# Nanobody design review: bacterial phosphohistidine phosphatase

The target is a bacterial phosphohistidine phosphatase.

Target sequence: MRHAKSAYPEGVADHDRPLAPRGQREAGLAGDWLRGQLPTIDLVLCSTATRTRETLARTGIDAPVRYVDRLYDSTPGIVIDEINGVGDEVRTLLVVGHEPTTSALALALADPETTNSDAAERISMKFPTSAMAMLRLNGSWADLELGSAQLVDFHVPR

Starting nanobody, numbered sequentially along the chain: EVQLVESGGGVVQPGRSLRLSCAASGFTISNHFMHWVRQAPGKGLEWIGNIFWKDLTVYNPSLKSLVTISRDDSTNTLYLQMNSLRAEDTAIYYCARTGYDPSSPDDDDDSLYWGKGTLVTVSS

The two are predicted to dock like this:
Amino acid sequence: MRHAKSAYPEGVADHDRPLAPRGQREAGLAGDWLRGQLPTIDLVLCSTATRTRETLARTGIDAPVRYVDRLYDSTPGIVIDEINGVGDEVRTLLVVGHEPTTSALALALADPETTNSDAAERISMKFPTSAMAMLRLNGSWADLELGSAQLVDFHVPR
Amino acid sequence: EVQLVESGGGVVQPGRSLRLSCAASGFTISNHFMHWVRQAPGKGLEWIGNIFWKDLTVYNPSLKSLVTISRDDSTNTLYLQMNSLRAEDTAIYYCARTGYDPSSPDDDDDSLYWGKGTLVTVSS
Repeated sequence: MRHAKSAYPEGVADHDRPLAPRGQREAGLAGDWLRGQLPTIDLVLCSTATRTRETLARTGIDAPVRYVDRLYDSTPGIVIDEINGVGDEVRTLLVVGHEPTTSALALALADPETTNSDAAERISMKFPTSAMAMLRLNGSWADLELGSAQLVDFHVPR
Repeated sequence: EVQLVESGGGVVQPGRSLRLSCAASGFTISNHFMHWVRQAPGKGLEWIGNIFWKDLTVYNPSLKSLVTISRDDSTNTLYLQMNSLRAEDTAIYYCARTGYDPSSPDDDDDSLYWGKGTLVTVSS
């Protein structure tokens, strides 16, 4: 999931930028959609940025959260390393992060032979704020690597 | 200032191969999604594919067997290799950058930067 739309208050560092009112509403819509589509989320990995924390809070998701500094200004490799440390008791993981890492990660994990090609094209062109890529893993979290997942869906809450 | 300049277009015979180039300046191409898009006369835009982190690529499934996207990070240049060209491949070919631009204050409108395009005409 990419964080929701942020505000740009004067004199605020990028890490500390809050959500805009539109972002607060759309993060709520994202939470509503997740509750309608998925079983209970078992763990959240969330960037430490204010906008990702506020996005997660506005979704109304009730799950254990790990706030991870490395997800701010990250790469797909860094995010995969964090996911590789997730225990096998977790069935459904949510990652809340930033562009361009969220789109690059979704496409980097996707097996090109099994991927939903419409979702891959949409992600390639634009990953809007509050949007979510859904992937299915066939193995453990520790075994997650490039091309090892199926990109199933891409949702933009509006 | 972000700039994208395509080159290598021209008239080419059917069945030939052609490599297009896109010189990028004002940013590092390896940090972004880089795309090729084309527009045939009287048609809409057709997405060809992209290249991103670690030279990973996604292609339009209808074009996947005909094209290869690559880049050279040392020259900050994007390439499109096209093989077995046909008359229907006649189009203006654009390179594009999408995704987050840290120089833009609006992170909701991921900036889309286009080159001016290069014309490829496939004709006998």

Every structure and effect on binding here is a computational prediction, not a measurement.

## 1. D106V

D106V, in CDR3, reduces predicted binding relative to the starting design. Asp106 only grazes target Lys5 and Tyr8, yet with valine the nanobody has no reliable placement. Such light contacts explain little, though the loop may prefer a polar residue here.

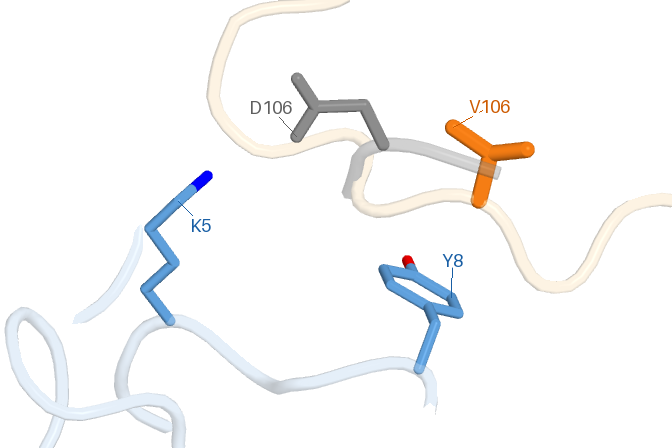
D106V beside target Lys5 and Tyr8, with the old side chain gray, the new one orange and target residues blue. Here and below, any dashes link polar atoms that lie close in one sampled model; the text counts only contacts that most of the models share.

## 2. L56T

Predicted binding falls with the CDR2 swap L56T. Leu56 rests against Ala108 on a target helix, whereas the threonine mutant cannot be positioned with confidence. A shorter side chain bearing a hydroxyl probably covers this nonpolar spot less well.

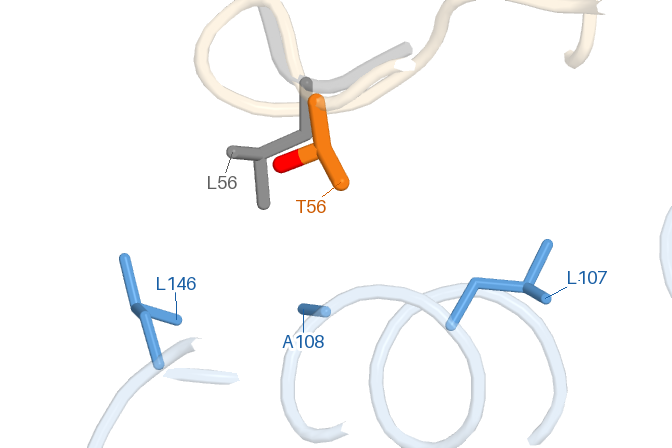
L56T with target Leu107, Ala108 and Leu146.

## 3. F52W

F52W, also in CDR2, lowers predicted binding. Phe52 lies across target Ala104, Leu107 and Ala108, and tryptophan leaves the pose uncertain. Both side chains are aromatic, so the likely difficulty is fitting the larger indole against the helix.

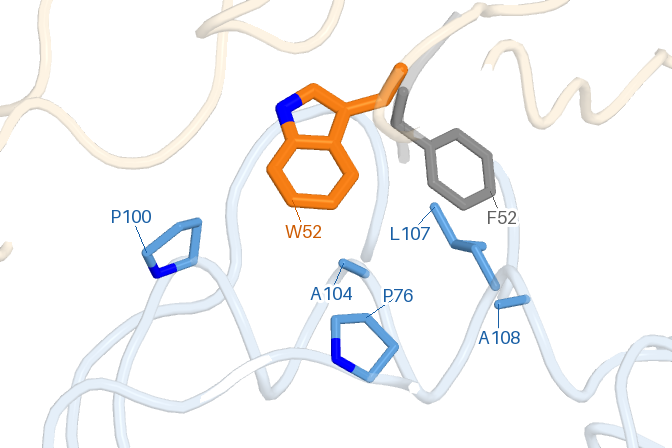
F52W among target Pro76, Pro100, Ala104, Leu107 and Ala108.

## 4. N50S

With N50S in CDR2, predicted binding is reduced. Asn50 hydrogen-bonds to target Ser124, while the mutant yields no dependable complex. Serine can also form hydrogen bonds, but may be too short to span this gap.

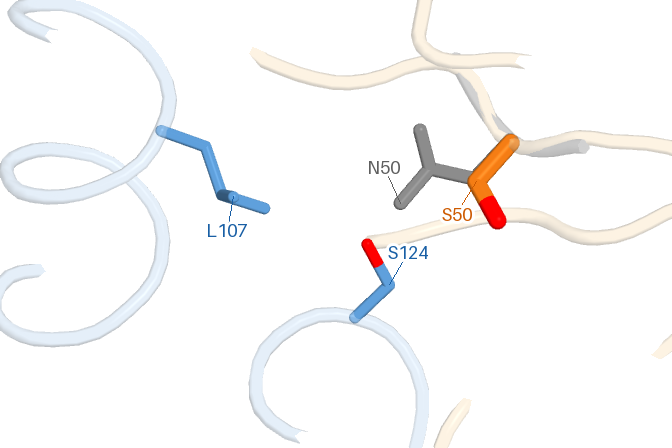
N50S laid onto the earlier design's pose, near target Leu107 and Ser124.

## 5. D108L

The CDR3 swap D108L weakens predicted binding, so the starting design remains the current lead. Asp108 forms a salt bridge with target Lys5, which leucine cannot make. Losing that attraction plausibly explains why the mutant has no convincing pose.

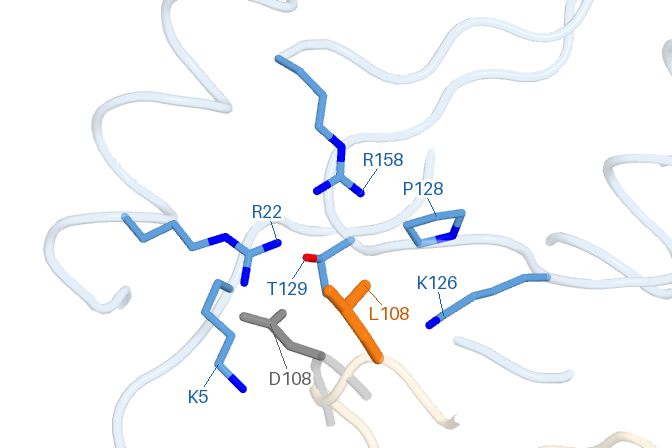
D108L with target residues including Lys5, Arg22, Lys126 and Arg158.

## 6. P102D

P102D improves predicted binding, and this CDR3 mutant becomes the current lead. Pro102 has no consistent partner on the target. In a shifted pose, Asp102 forms a salt bridge with target Arg2, hydrogen-bonds to His3 and the backbone of Glu99, and sits against both of those residues. A carboxylate appears to suit this arginine and histidine site, although removing proline may also free the loop to reach it.

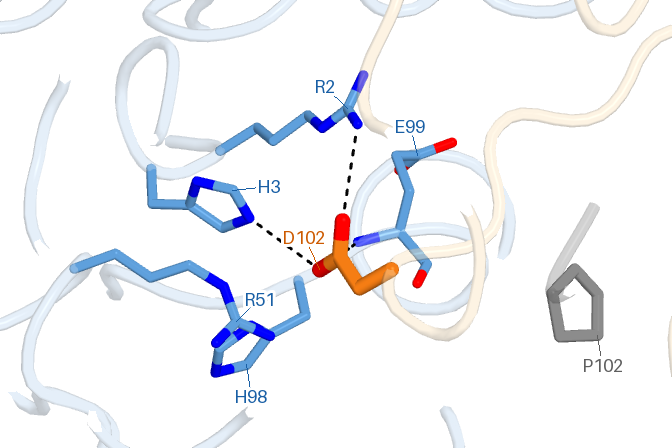
P102D with the old binder laid onto the new pose, among target Arg2, His3, Arg51, His98 and Glu99.

## 7. N50S

Repeated on the lead carrying Asp102, N50S sharply reduces predicted binding. Asn50 still hydrogen-bonds to target Ser124 in that lead, and serine again leaves the placement unresolved. The added CDR3 contacts apparently cannot make up for a smaller residue here.

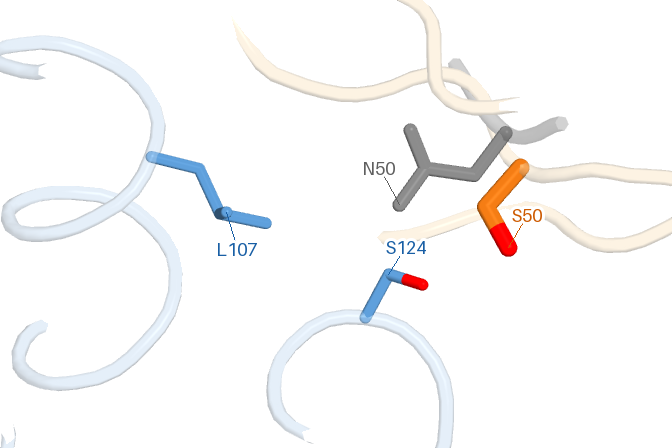
N50S beside target Leu107 and Ser124.

## 8. L112F

Predicted binding improves with L112F in CDR3, and the swap is carried forward. Leu112 makes no lasting target contact, but Phe112 reaches target Met125. Binder Phe33 also picks up a contact with target Pro100. Aromatic rings pair well with methionine, so the extra nonpolar contact is a reasonable explanation.

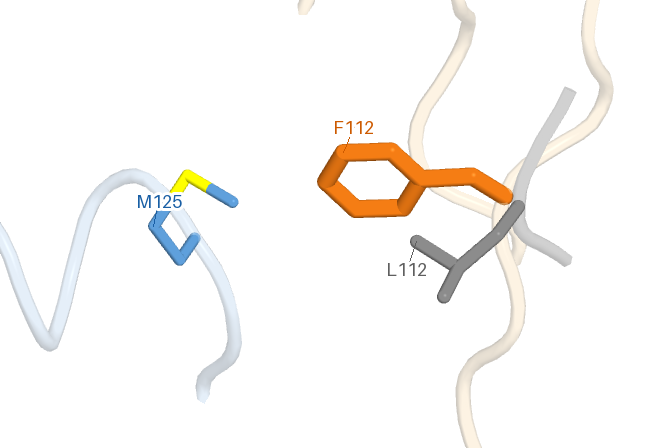
L112F next to target Met125.

## 9. S103R

S103R, in the binder's CDR3, leaves predicted binding essentially unchanged and is not kept. The serine hydrogen-bonds through its backbone to target Tyr8, whereas arginine leans against that tyrosine. Binder Asp107 loses its salt bridge to target Arg22, and binder Asp110 loses contact with target Lys126. The new packing may simply offset these losses.

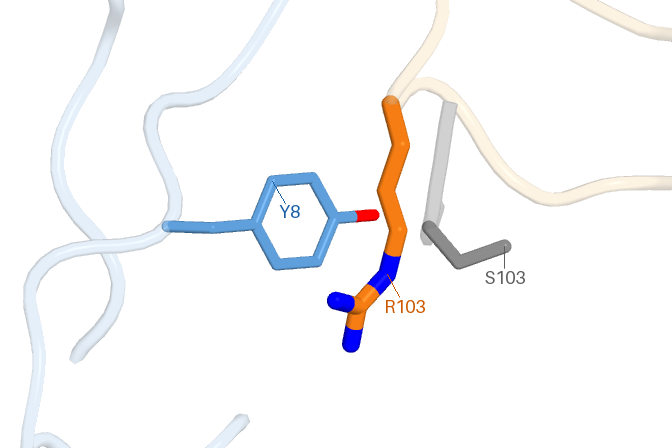
S103R next to target Tyr8.

## 10. T98R

T98R, at the start of CDR3, raises predicted binding and joins the current lead. Thr98 only brushes target Ser124. Arg98 forms a salt bridge with target Glu99, hydrogen-bonds to target Ser103 and the backbones of Ile123 and Ser124, and lies against Met125. Its length and charged tip seem to reach polar groups that threonine cannot.

Nearby, binder His35 regains its contact with target Ser124, including a hydrogen bond to that residue's backbone. Target Pro100 now meets binder Phe52 instead of Phe33, and Phe52 leaves target Leu107.

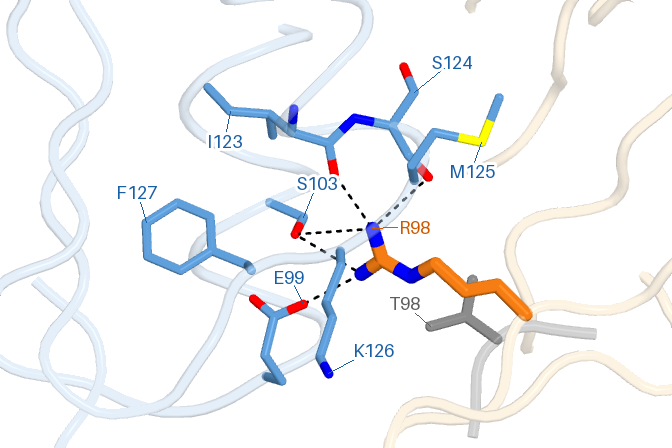
T98R with target Glu99, Ser103 and Ile123 through Phe127.

## 11. R98Y

A large drop in predicted binding follows R98Y, so Arg98 stays. Tyrosine contacts target Met125 and Lys126 and hydrogen-bonds to the Phe127 backbone, but gives up arginine's hydrogen bonds and its bridge to target Glu99. Among other rearrangements, binder Asp108 loses a salt bridge to target Lys126. Bulk alone seems a poor substitute for arginine's polar network.

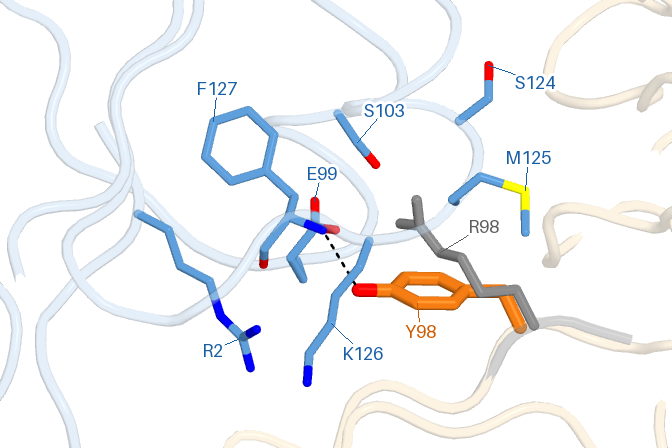
R98Y with target Arg2, Glu99, Ser103 and Ser124 through Phe127.

## 12. Y100S

Predicted binding holds about level with Y100S in CDR3, and the current lead keeps its tyrosine. Tyr100 covers target Glu99 and Pro100, while serine has no stable contact. Other loop contacts change too: binder Asp106 gains a salt bridge to target Lys5 as binder Asp107 trades target Arg22 for Ser6 and Thr129. The ring may contribute little, or these changes may compensate.

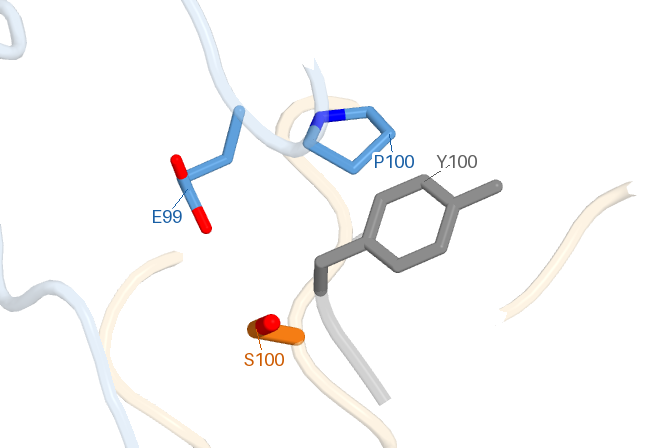
Y100S beside target Glu99 and Pro100.

## 13. L56I

The CDR2 swap L56I improves predicted binding and is retained. Isoleucine touches target Ala108 just as leucine does, so the local contact does not explain the gain. Its shape may adjust how the nanobody sits: binder Phe52 moves from target Pro100 back to Leu107, and binder Asp102 recovers target His3 while losing a salt bridge to Arg17. Since threonine branches like isoleucine, its earlier setback more likely reflects size or polarity.

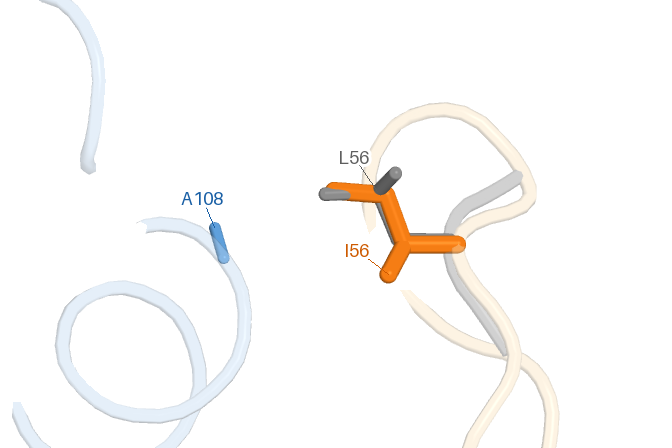
L56I next to target Ala108.

## 14. F33N

F33N, in CDR1, greatly reduces predicted binding. Phe33 presses against Ser103, Ala104 and Leu107 on the target helix, and with asparagine no trustworthy pose emerges. A small polar amide probably cannot replace the ring on this largely nonpolar surface.

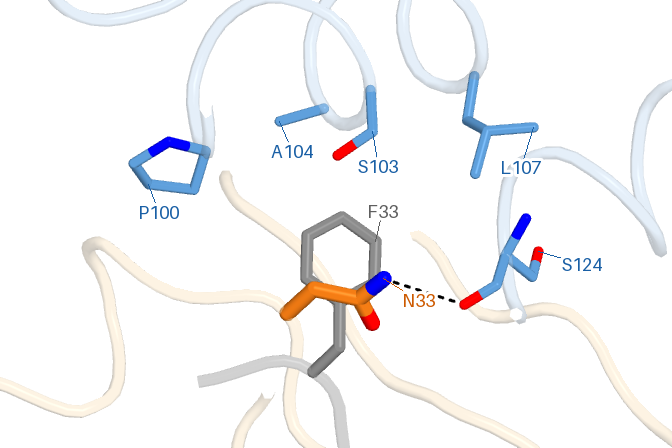
F33N among target Pro100, Ser103, Ala104, Leu107 and Ser124.

## 15. F33S

With F33S, predicted binding is far below that of the current lead. Serine keeps none of the ring's helix contacts. Binder Asn50 also loses its hydrogen bond to target Ser124, and binder Asp102 exchanges target His3 for Tyr8. Together, the two swaps at this position suggest that Phe33 helps seat the wider interface.

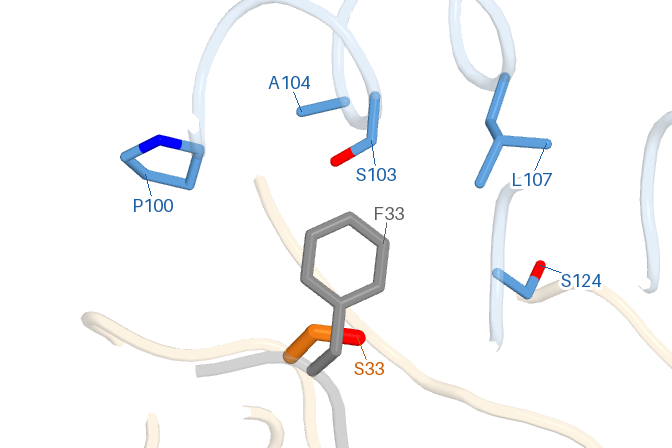
F33S among target Pro100, Ser103, Ala104, Leu107 and Ser124.

## 16. N50I

N50I makes no appreciable difference to predicted binding, and the current lead keeps Asn50. Isoleucine replaces the hydrogen bond to target Ser124 with simple packing, while binder Phe33 loses contact with target Leu107. Set beside N50S, this suggests that filling the space matters more than the hydrogen bond itself.

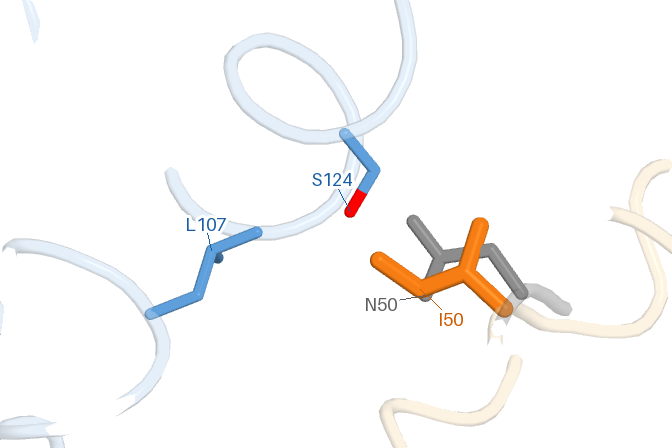
N50I beside target Leu107 and Ser124.

## The final design and what the target favors

The best design of the series carries L56I/T98R/P102D/L112F. Its predicted binding is greatly improved over the start, and its interface is modelled with confidence.

Final sequence: EVQLVESGGGVVQPGRSLRLSCAASGFTISNHFMHWVRQAPGKGLEWIGNIFWKDITVYNPSLKSLVTISRDDSTNTLYLQMNSLRAEDTAIYYCARRGYDDSSPDDDDDSFYWGKGTLVTVSS

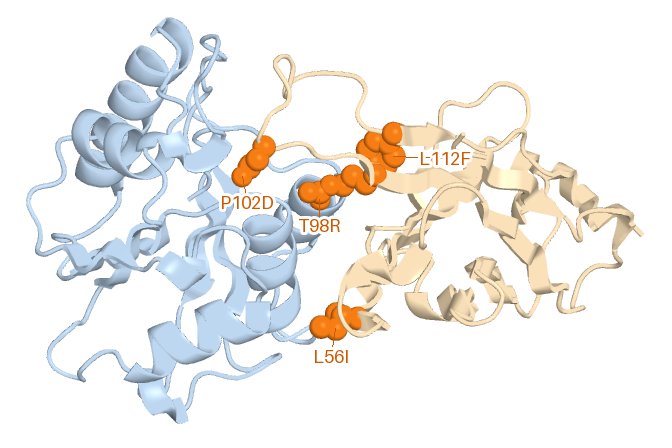
The final complex, with the target pale blue, the binder pale orange and side chains that differ from the start as orange spheres.

The predictions favor closely fitted nonpolar side chains over the target helix bearing Ala104, Leu107 and Ala108: phenylalanine at binder positions 33 and 52, and isoleucine at 56. Near target Ser124 and Met125, they favor a residue the size of asparagine or isoleucine at binder position 50, and phenylalanine at 112. Binder His35, Trp47, Trp53 and Val58 also line the interface but are untested.

In CDR3, the predictions favor matched charges. Binder Arg98 pairs with target Glu99 and bonds to nearby backbone. In the final model, binder Asp102 engages target Arg2, Arg51, His3 and His98, while binder Asp108 bridges to target Arg22 and Arg158. Binder positions 100 and 103 look more tolerant, on the evidence of one swap each.

The predictions argue against small polar residues at binder positions 33, 50 and 56, tryptophan at 52, tyrosine at 98, and aliphatic replacements for Asp106 or Asp108.